A nanobody against a RelE family toxin

The target was a RelE family toxin from a type II toxin-antitoxin system of Methanoregula, possibly a single domain of the protein.

Target sequence: MTYTIVANPEVEATFGKMAKKDVARFGQIIKKLQELGENPAIGKPLHRPMQGLRRVHIGHFILTYKFEKKKGLITLVDYAHHDEAYS

The binder was a nanobody, numbered sequentially along its chain rather than by an antibody convention.

Starting sequence: QVQLVESGGGLVQPGGSLRLSCAASGISIVLATLGWYRQAPGKQRELVARSNPLGDTNYADSVKGRFTISRDNDKSTVYLQMNSLKPEDTAVYYCNIGTVASRSEDDAISWGQGTQVTVSS

Predicted starting complex, target first:
């Protein structure tokens, strides 16, 4: 089953700007989101106390998300450059 | 919260054109799969056109070459340009929004109320 994907406002704003200014990276993001919608478990789980969050790499960027199998819902929590994501 | 409002329907002669609009509020369409569906009296609702965020499109064979789906992310609006209209295009037209991974109308987040298109012979 395909999961519904929603994003927090900051992630949506970032992706909206990118759709205009960096079409190639936006394309990479969309392809990854399509993959997550089919199989949200592919991201690496985070340590306690951030249980339930997962991360995937998209180029030099990190997408942090959670998914709720019962609701069929993925929530995009953060999108940041690799160096900034681990600060 | 999420609302879709279709407009642009009406009565038109065969061979004419109409442009349908679907304004979305309460949601950004940047990551959305957008769709147009239609339902004629006594028939099941059918796909007309679908567009993903990358601009890949899928059209019903019956409208291919005559209809064009497009979007304006800044206005949160999806469009259906309908050219060379035929009496068989008469239906209520609905827009929907699905997630980036949506493949069917069953995955829709929201539907509009519909707008009537009538092509009189």

The site on the target combined an N-terminal stretch and strand, T2 to A7, with two helical segments, one running from E12 to K20 and the other from F26 to E38. It offered backbone groups for hydrogen bonding, a nonpolar surface around F15, F26, I30 and L33, and charged residues at its margins. All structures and binding effects described here were predicted by computation, and none was measured.

At the start, the binder's CDR1 placed S28, V30 and L31 against the helices, while P53 and L54 of CDR2 lay around target I30. CDR3 reached the strand through T99 and I109 and the helical surface through V100 and A101. Framework residue D74 formed a salt bridge with target K20. Each new design was made from the best so far, called the template, and compared with it. Swaps always refer to the binder.

The first design combined S28M, P53T and A101G, and the modelled interface deteriorated sharply. In the template, these positions had rested against target E12, target F26 and I30, and target G37, respectively. The variant had no reliable pose. Losing the proline ring and gaining a glycine may have loosened two loops at once, but the swaps could not be judged separately.

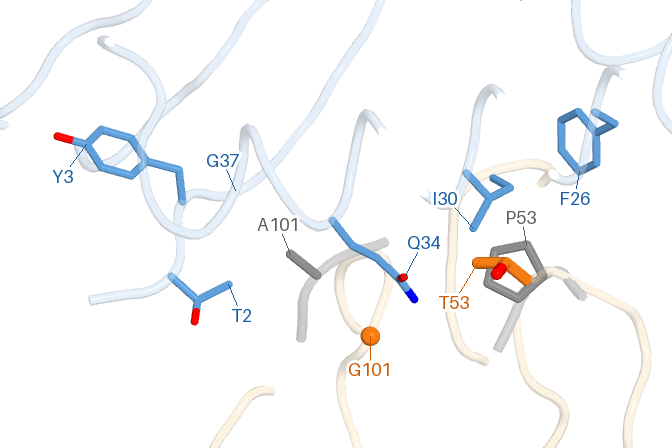
P53T and A101G near target F26, I30, Q34 and G37, with old side chains in gray, new ones in orange and target residues in blue. Dashes in these pictures mark polar contacts in a single prediction; some don't hold up in repeat predictions, and the text doesn't count them.

With T99A, V100P and D107E, the modelled interface also deteriorated greatly, and no placement could be trusted. Binder T99 had hydrogen-bonded to the backbone of target I5, V100 had fitted against target I5, I30 and L33, and D107 had only grazed target T2. Alanine has no hydroxyl and proline restricts the backbone, so either could have unseated CDR3.

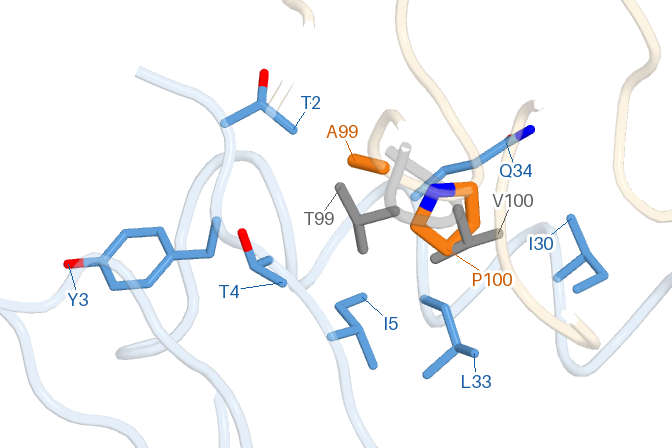
V100P and T99A beside target T4, I5, I30 and L33.

The swaps V30L, G98L and R103K improved the modelled interface, and this design became the template. Valine at binder position 30 had touched target G16 and F26, and the longer leucine also reached E12 and F15. Binder K103 formed a salt bridge with target E38, which arginine had scarcely approached, while position 98 made no lasting contact in either form. Elsewhere, binder T99 moved its hydrogen bond from the backbone of target I5 to that of Y3, V100 exchanged target I5 for Q34, and P53 lost contact with target F26. Wider nonpolar coverage and the new charge pair were both plausible contributors.

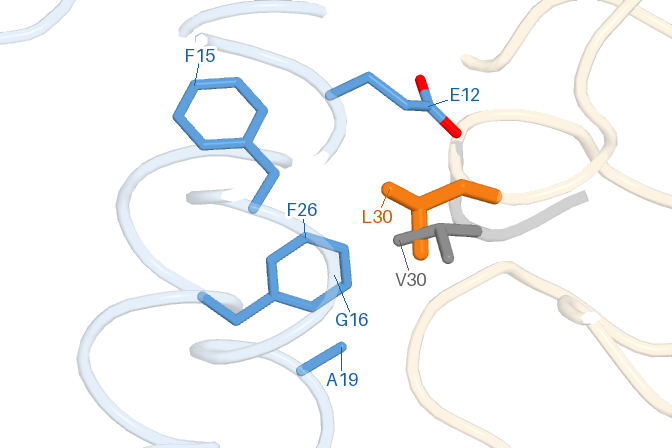
V30L among target E12, F15, G16, A19 and F26.

Pairing S28L with V100G caused a severe deterioration of the modelled interface. Binder S28 had been hydrogen-bonded to target E12, and V100 had lain against target I30, L33 and Q34. Leucine cannot supply that bond, and glycine has no side chain to fill the valine's place. These were the likely costs, although the pose was too uncertain to show them.

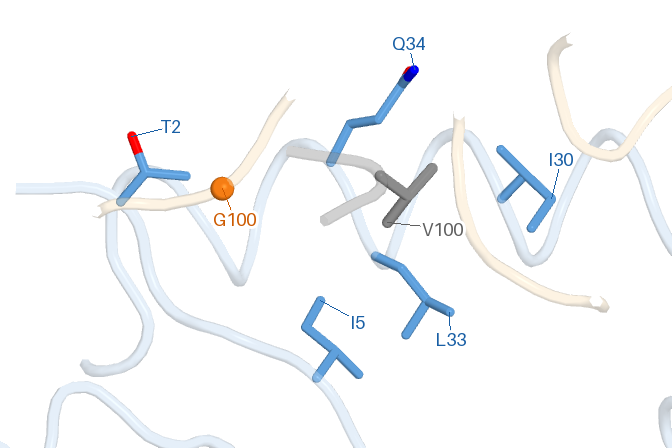
V100G, laid onto the template's pose, near target I5, I30, L33 and Q34.

The modelled interface improved with A32Q, S102A and D107E, and all three were carried into the template. Where alanine had made no steady contact, binder Q32 hydrogen-bonded to the backbone of target I5. Binder E107, one methylene longer than aspartate, turned a glancing approach to target T2 into a hydrogen bond. Position 102 remained marginal, and binder V100 lost contact with target I30. The gain probably came from polar side chains long enough to reach the target's N-terminal stretch. D107E had also appeared in the second design, where its companions may have masked any benefit.

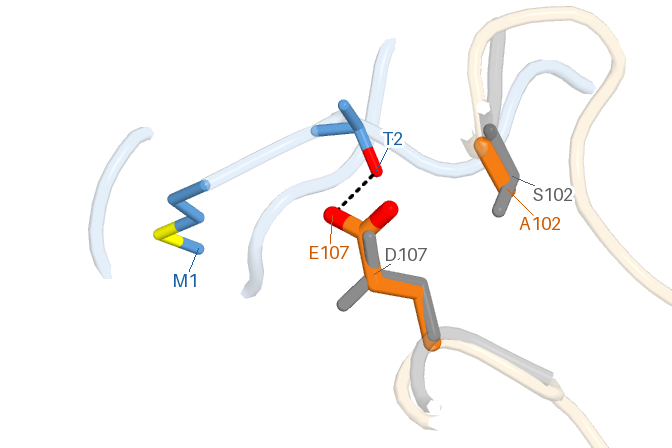
D107E and S102A beside target M1 and T2.

A design carrying L54F, A101S and E107S saw the modelled interface deteriorate, and it was set aside. Binder F54 kept the leucine's contacts with target G27 and I30 and added K31 and Q34, but gave up F26. Binder S101 stayed against target Q34 and G37 while losing T2, and S107 no longer bonded to that threonine. A new hydrogen bond from the backbone of binder V100 to target Q34 apparently did not repay these losses.

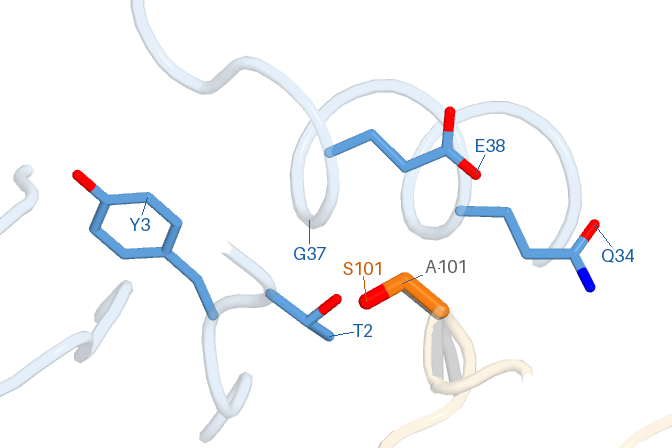
A101S near target T2, Q34, G37 and E38.

When L30W and L54Y were introduced, the modelled interface deteriorated markedly. Binder L30 had covered target E12, F15, G16 and F26. Tryptophan kept only G16 and lay toward A19 and K20 instead, as though too large for the leucine's niche. Tyrosine at binder position 54 also lost target F26, so two contacts with that ring disappeared together. CDR3 contacts shifted as well, with binder T99 bonding to the backbone of target I5.

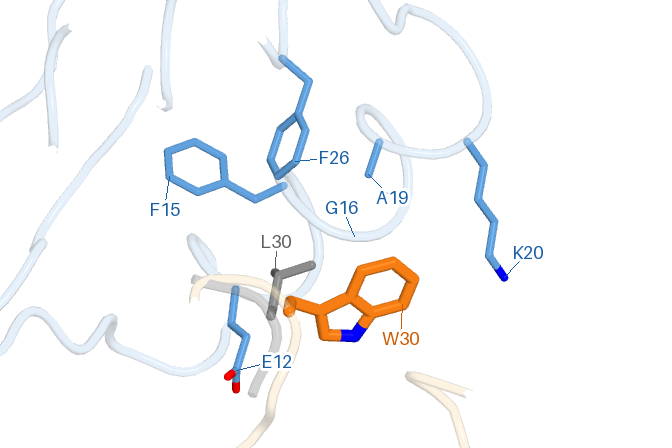
L30W with target E12, F15, G16, A19, K20 and F26.

T33I and E105P together improved the modelled interface and gave a new template. Neither position touched the target steadily before or after, so the contacts did not explain the result. Isoleucine might have firmed the base of CDR1, or proline restrained CDR3, but both ideas were conjecture.

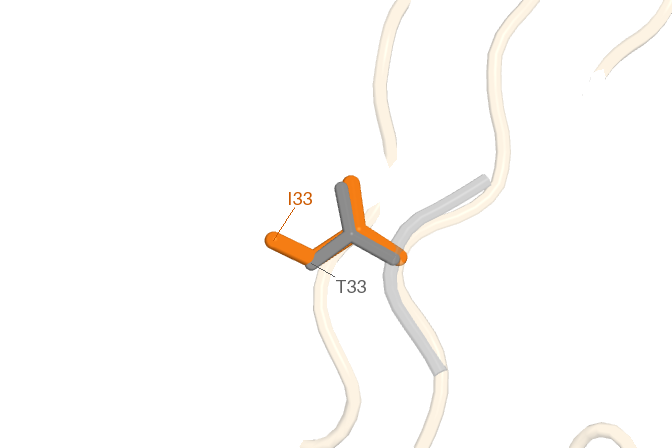
T33I, with no target residue close enough to be drawn.

A large deterioration of the modelled interface followed I27L, L30N and E107N. Binder I27 had packed against target V6, which leucine only brushed. Binder N30 gained a hydrogen bond to target E12 but abandoned F15, G16 and F26, and N107 lost the bond to target T2. Binder T99 gained a bond to the backbone of target I5, and V100 touched target I30 again. The new polar contacts seemed poor compensation for leaving a nonpolar patch uncovered.

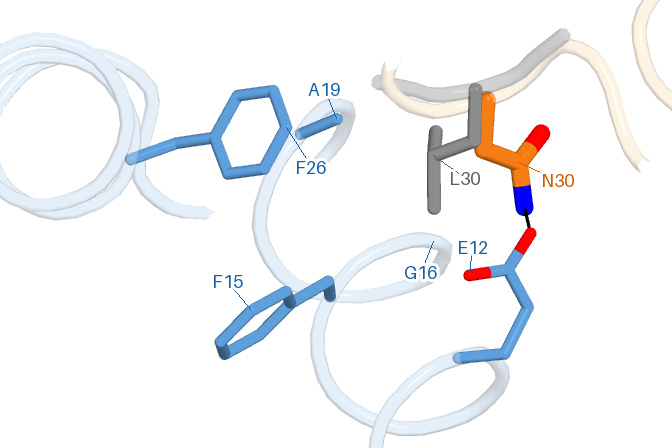
L30N facing target E12, F15, G16 and F26.

T99S and P105E left the modelled interface essentially unchanged, and the template was kept. Binder S99 preserved the hydrogen bond to the backbone of target Y3, though not threonine's packing against that residue, and position 105 still made no steady contact. Binder V100 lost target L33 but gained a backbone hydrogen bond to Q34, and K103 packed against target E38. The result suggested that the hydroxyl at position 99 mattered more than the methyl group, and that proline at 105 was dispensable in this combination.

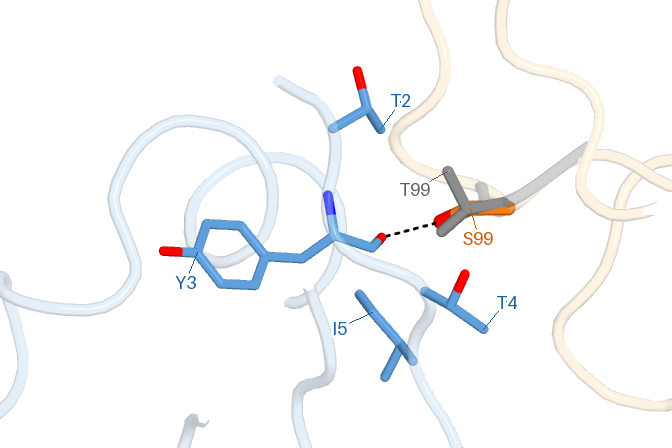
T99S alongside target T2, Y3, T4 and I5.

With I27E and V100A, the modelled interface deteriorated steeply. Glutamate lost the isoleucine's contact with target V6. Binder A100 made a backbone hydrogen bond to target Q34 but no longer packed against L33 and Q34 as valine had, and T99 lost its packing on target Y3. Both swaps removed branched nonpolar side chains from nonpolar partners, which probably accounted for the decline.

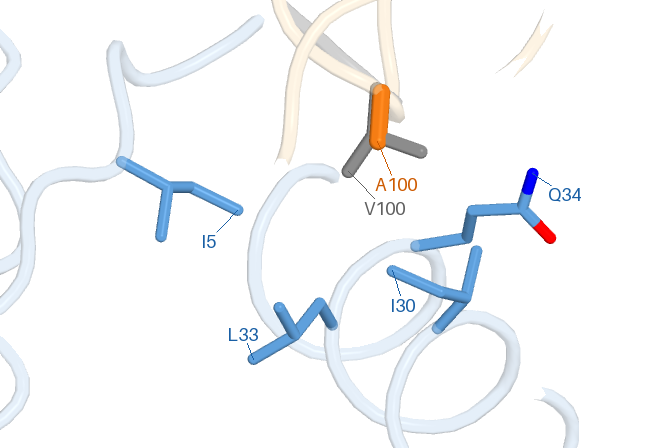
V100A near target I5, I30, L33 and Q34.

The combination of L31N, A101P and K103T made the modelled interface deteriorate badly, leaving no dependable pose. Binder L31 had sat against target F26 and L33, A101 against target Q34 and G37, and K103 had paired with target E38. An amide on a nonpolar surface, a constrained backbone and a missing positive charge were each credible causes.

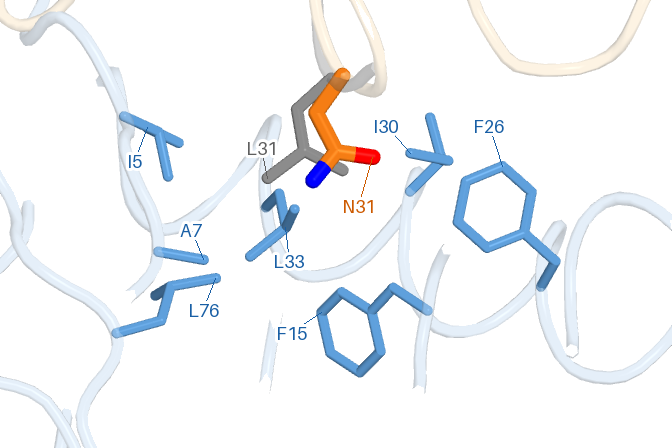
L31N, laid onto the template's pose, among target I5, F15, F26, I30 and L33.

For I27E, S28N and A101S, the modelled interface deteriorated. Binder E27 barely reached target V6, while N28 kept serine's hydrogen bond to target E12 and also packed against it, a contact that binder L30 lost. Binder S101 added side-chain and backbone hydrogen bonds to target T2, but E107 lost its own bond there and merely packed against it. The new contacts thus partly replaced existing ones. This decline was smaller than when I27E had accompanied V100A, hinting that the valine had mattered in that case.

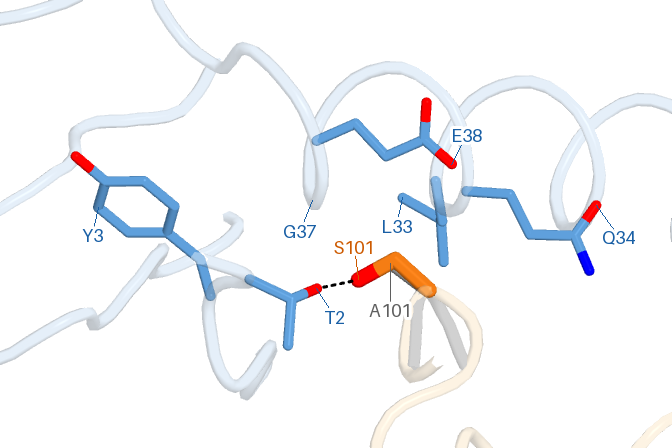
A101S with target T2, Y3, Q34 and G37.

L31I and T99V produced a pronounced deterioration of the modelled interface. Binder I31 kept target L33 and reached I5 and I30, but lost the leucine's contact with F26. Binder V99 packed along target T2, Y3 and T4 without the hydrogen bond to the Y3 backbone. Valine closely matches threonine in shape but has a methyl in place of the hydroxyl, so it may have covered a polar backbone group without satisfying it.

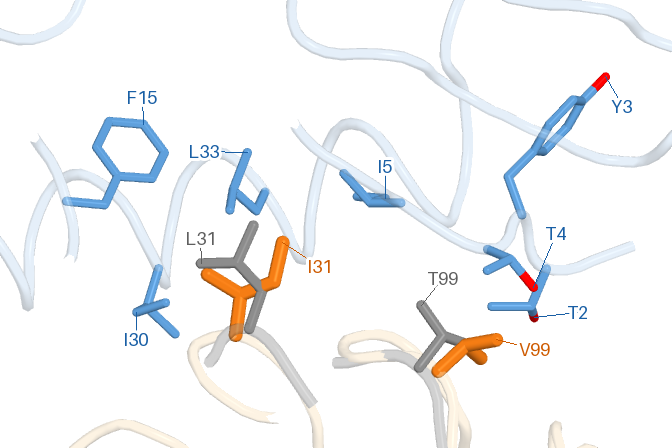
L31I and T99V near target Y3, T4, I5, F15, I30 and L33.

The modelled interface deteriorated heavily again when T99V was paired with L54Y. Binder V99 lay against target Y3 and T4 without a hydrogen bond, Y54 kept target G27 and I30 but lost F26, and I27 came away from target V6. Every aromatic residue tried at position 54 had lost F26, suggesting that leucine fitted this spot better, although none was tested alone.

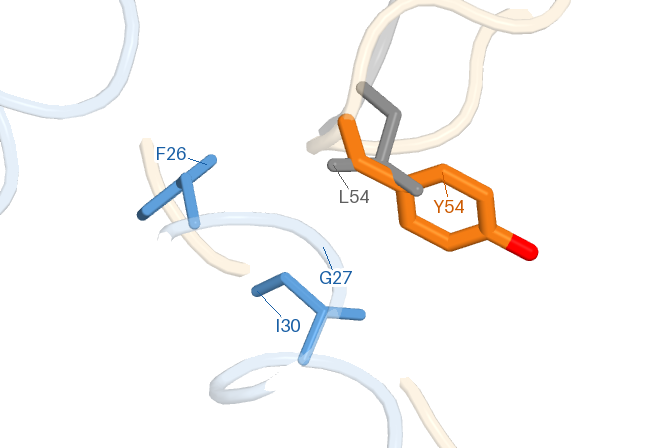
L54Y beside target F26, G27 and I30.

P53L, T99A and A101F brought a major deterioration of the modelled interface, with no convincing pose. Binder P53 had packed against target F26 and I30, and T99 had bonded to the backbone of target Y3. Binder A101 had rested on target Q34 and G37, where a glycine permits close approach to the helix. A phenyl ring may have been too bulky there, compounding the loss of the proline and the hydroxyl.

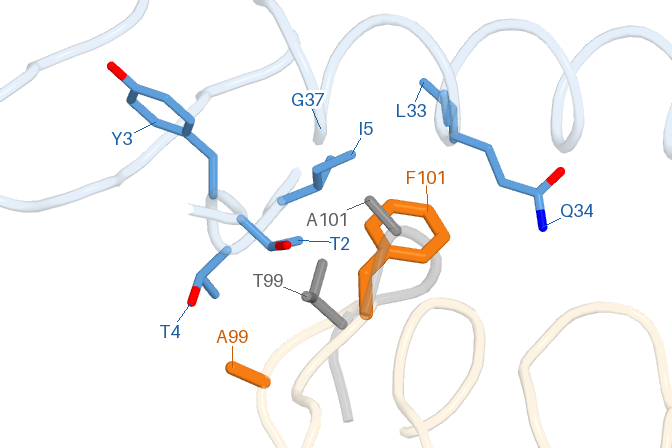
A101F and T99A near target Y3, T4, Q34 and G37.

With L30F, T99R and I109H, the modelled interface deteriorated drastically, and the binder's position could not be established. The swaps replaced the leucine over target F15, G16 and F26, the threonine bonded to target Y3, and the isoleucine against target T4. The larger side chains may have crowded both helix and strand, but their separate effects were unknown.

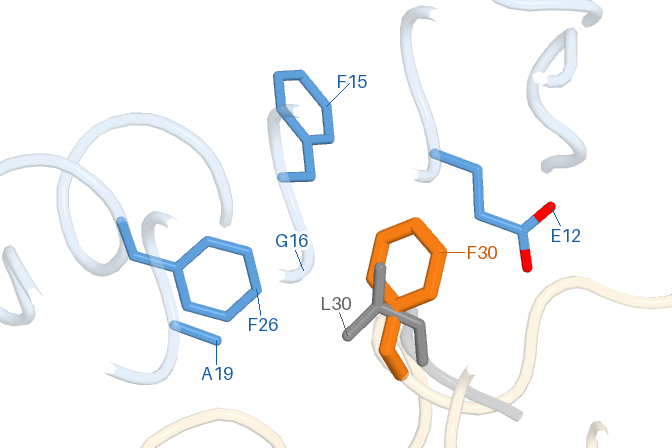
L30F near target E12, F15, G16, A19 and F26.

The best design overall was the eighth, carrying V30L, A32Q, T33I, G98L, S102A, R103K, E105P and D107E. Its modelled interface was confidently predicted and greatly improved over the starting one.

Final sequence: QVQLVESGGGLVQPGGSLRLSCAASGISILLQILGWYRQAPGKQRELVARSNPLGDTNYADSVKGRFTISRDNDKSTVYLQMNSLKPEDTAVYYCNILTVAAKSPDEAISWGQGTQVTVSS

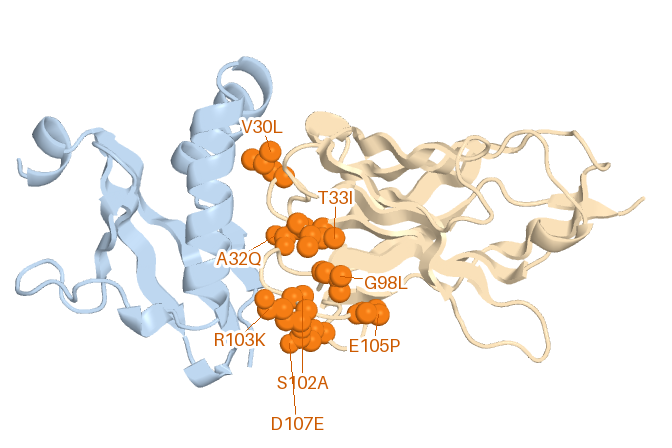
The final complex, with the target in pale blue, the binder in pale orange and side chains that differ from the start as orange spheres.

Because swaps always came in groups, the preferences at single positions remain inferences. The predictions favored medium-sized nonpolar side chains on the target's helices: binder L30 over target F15, G16 and F26, L31 against F26 and L33, P53 and L54 around F26 and I30, and V100 against L33 and Q34. They favored a small alanine at binder position 101 opposite target G37, and isoleucines at 27 and 109 against target V6 and T4.

Around this core, the predictions favored well-placed polar groups. These were a small hydroxyl side chain at binder position 99 for the backbone of target Y3, Q32 for the backbone of target I5, E107 for target T2 and S28 for target E12, with salt bridges from binder K103 to target E38 and from binder D74 to target K20. They disfavored designs with aromatic residues at binder positions 30, 54 or 101, polar replacements at 27, 30 or 31, glycine, alanine or proline at 100, or no hydroxyl at 99. Extra contacts elsewhere did not rescue the modelled interface in designs that gave up packing on target F26.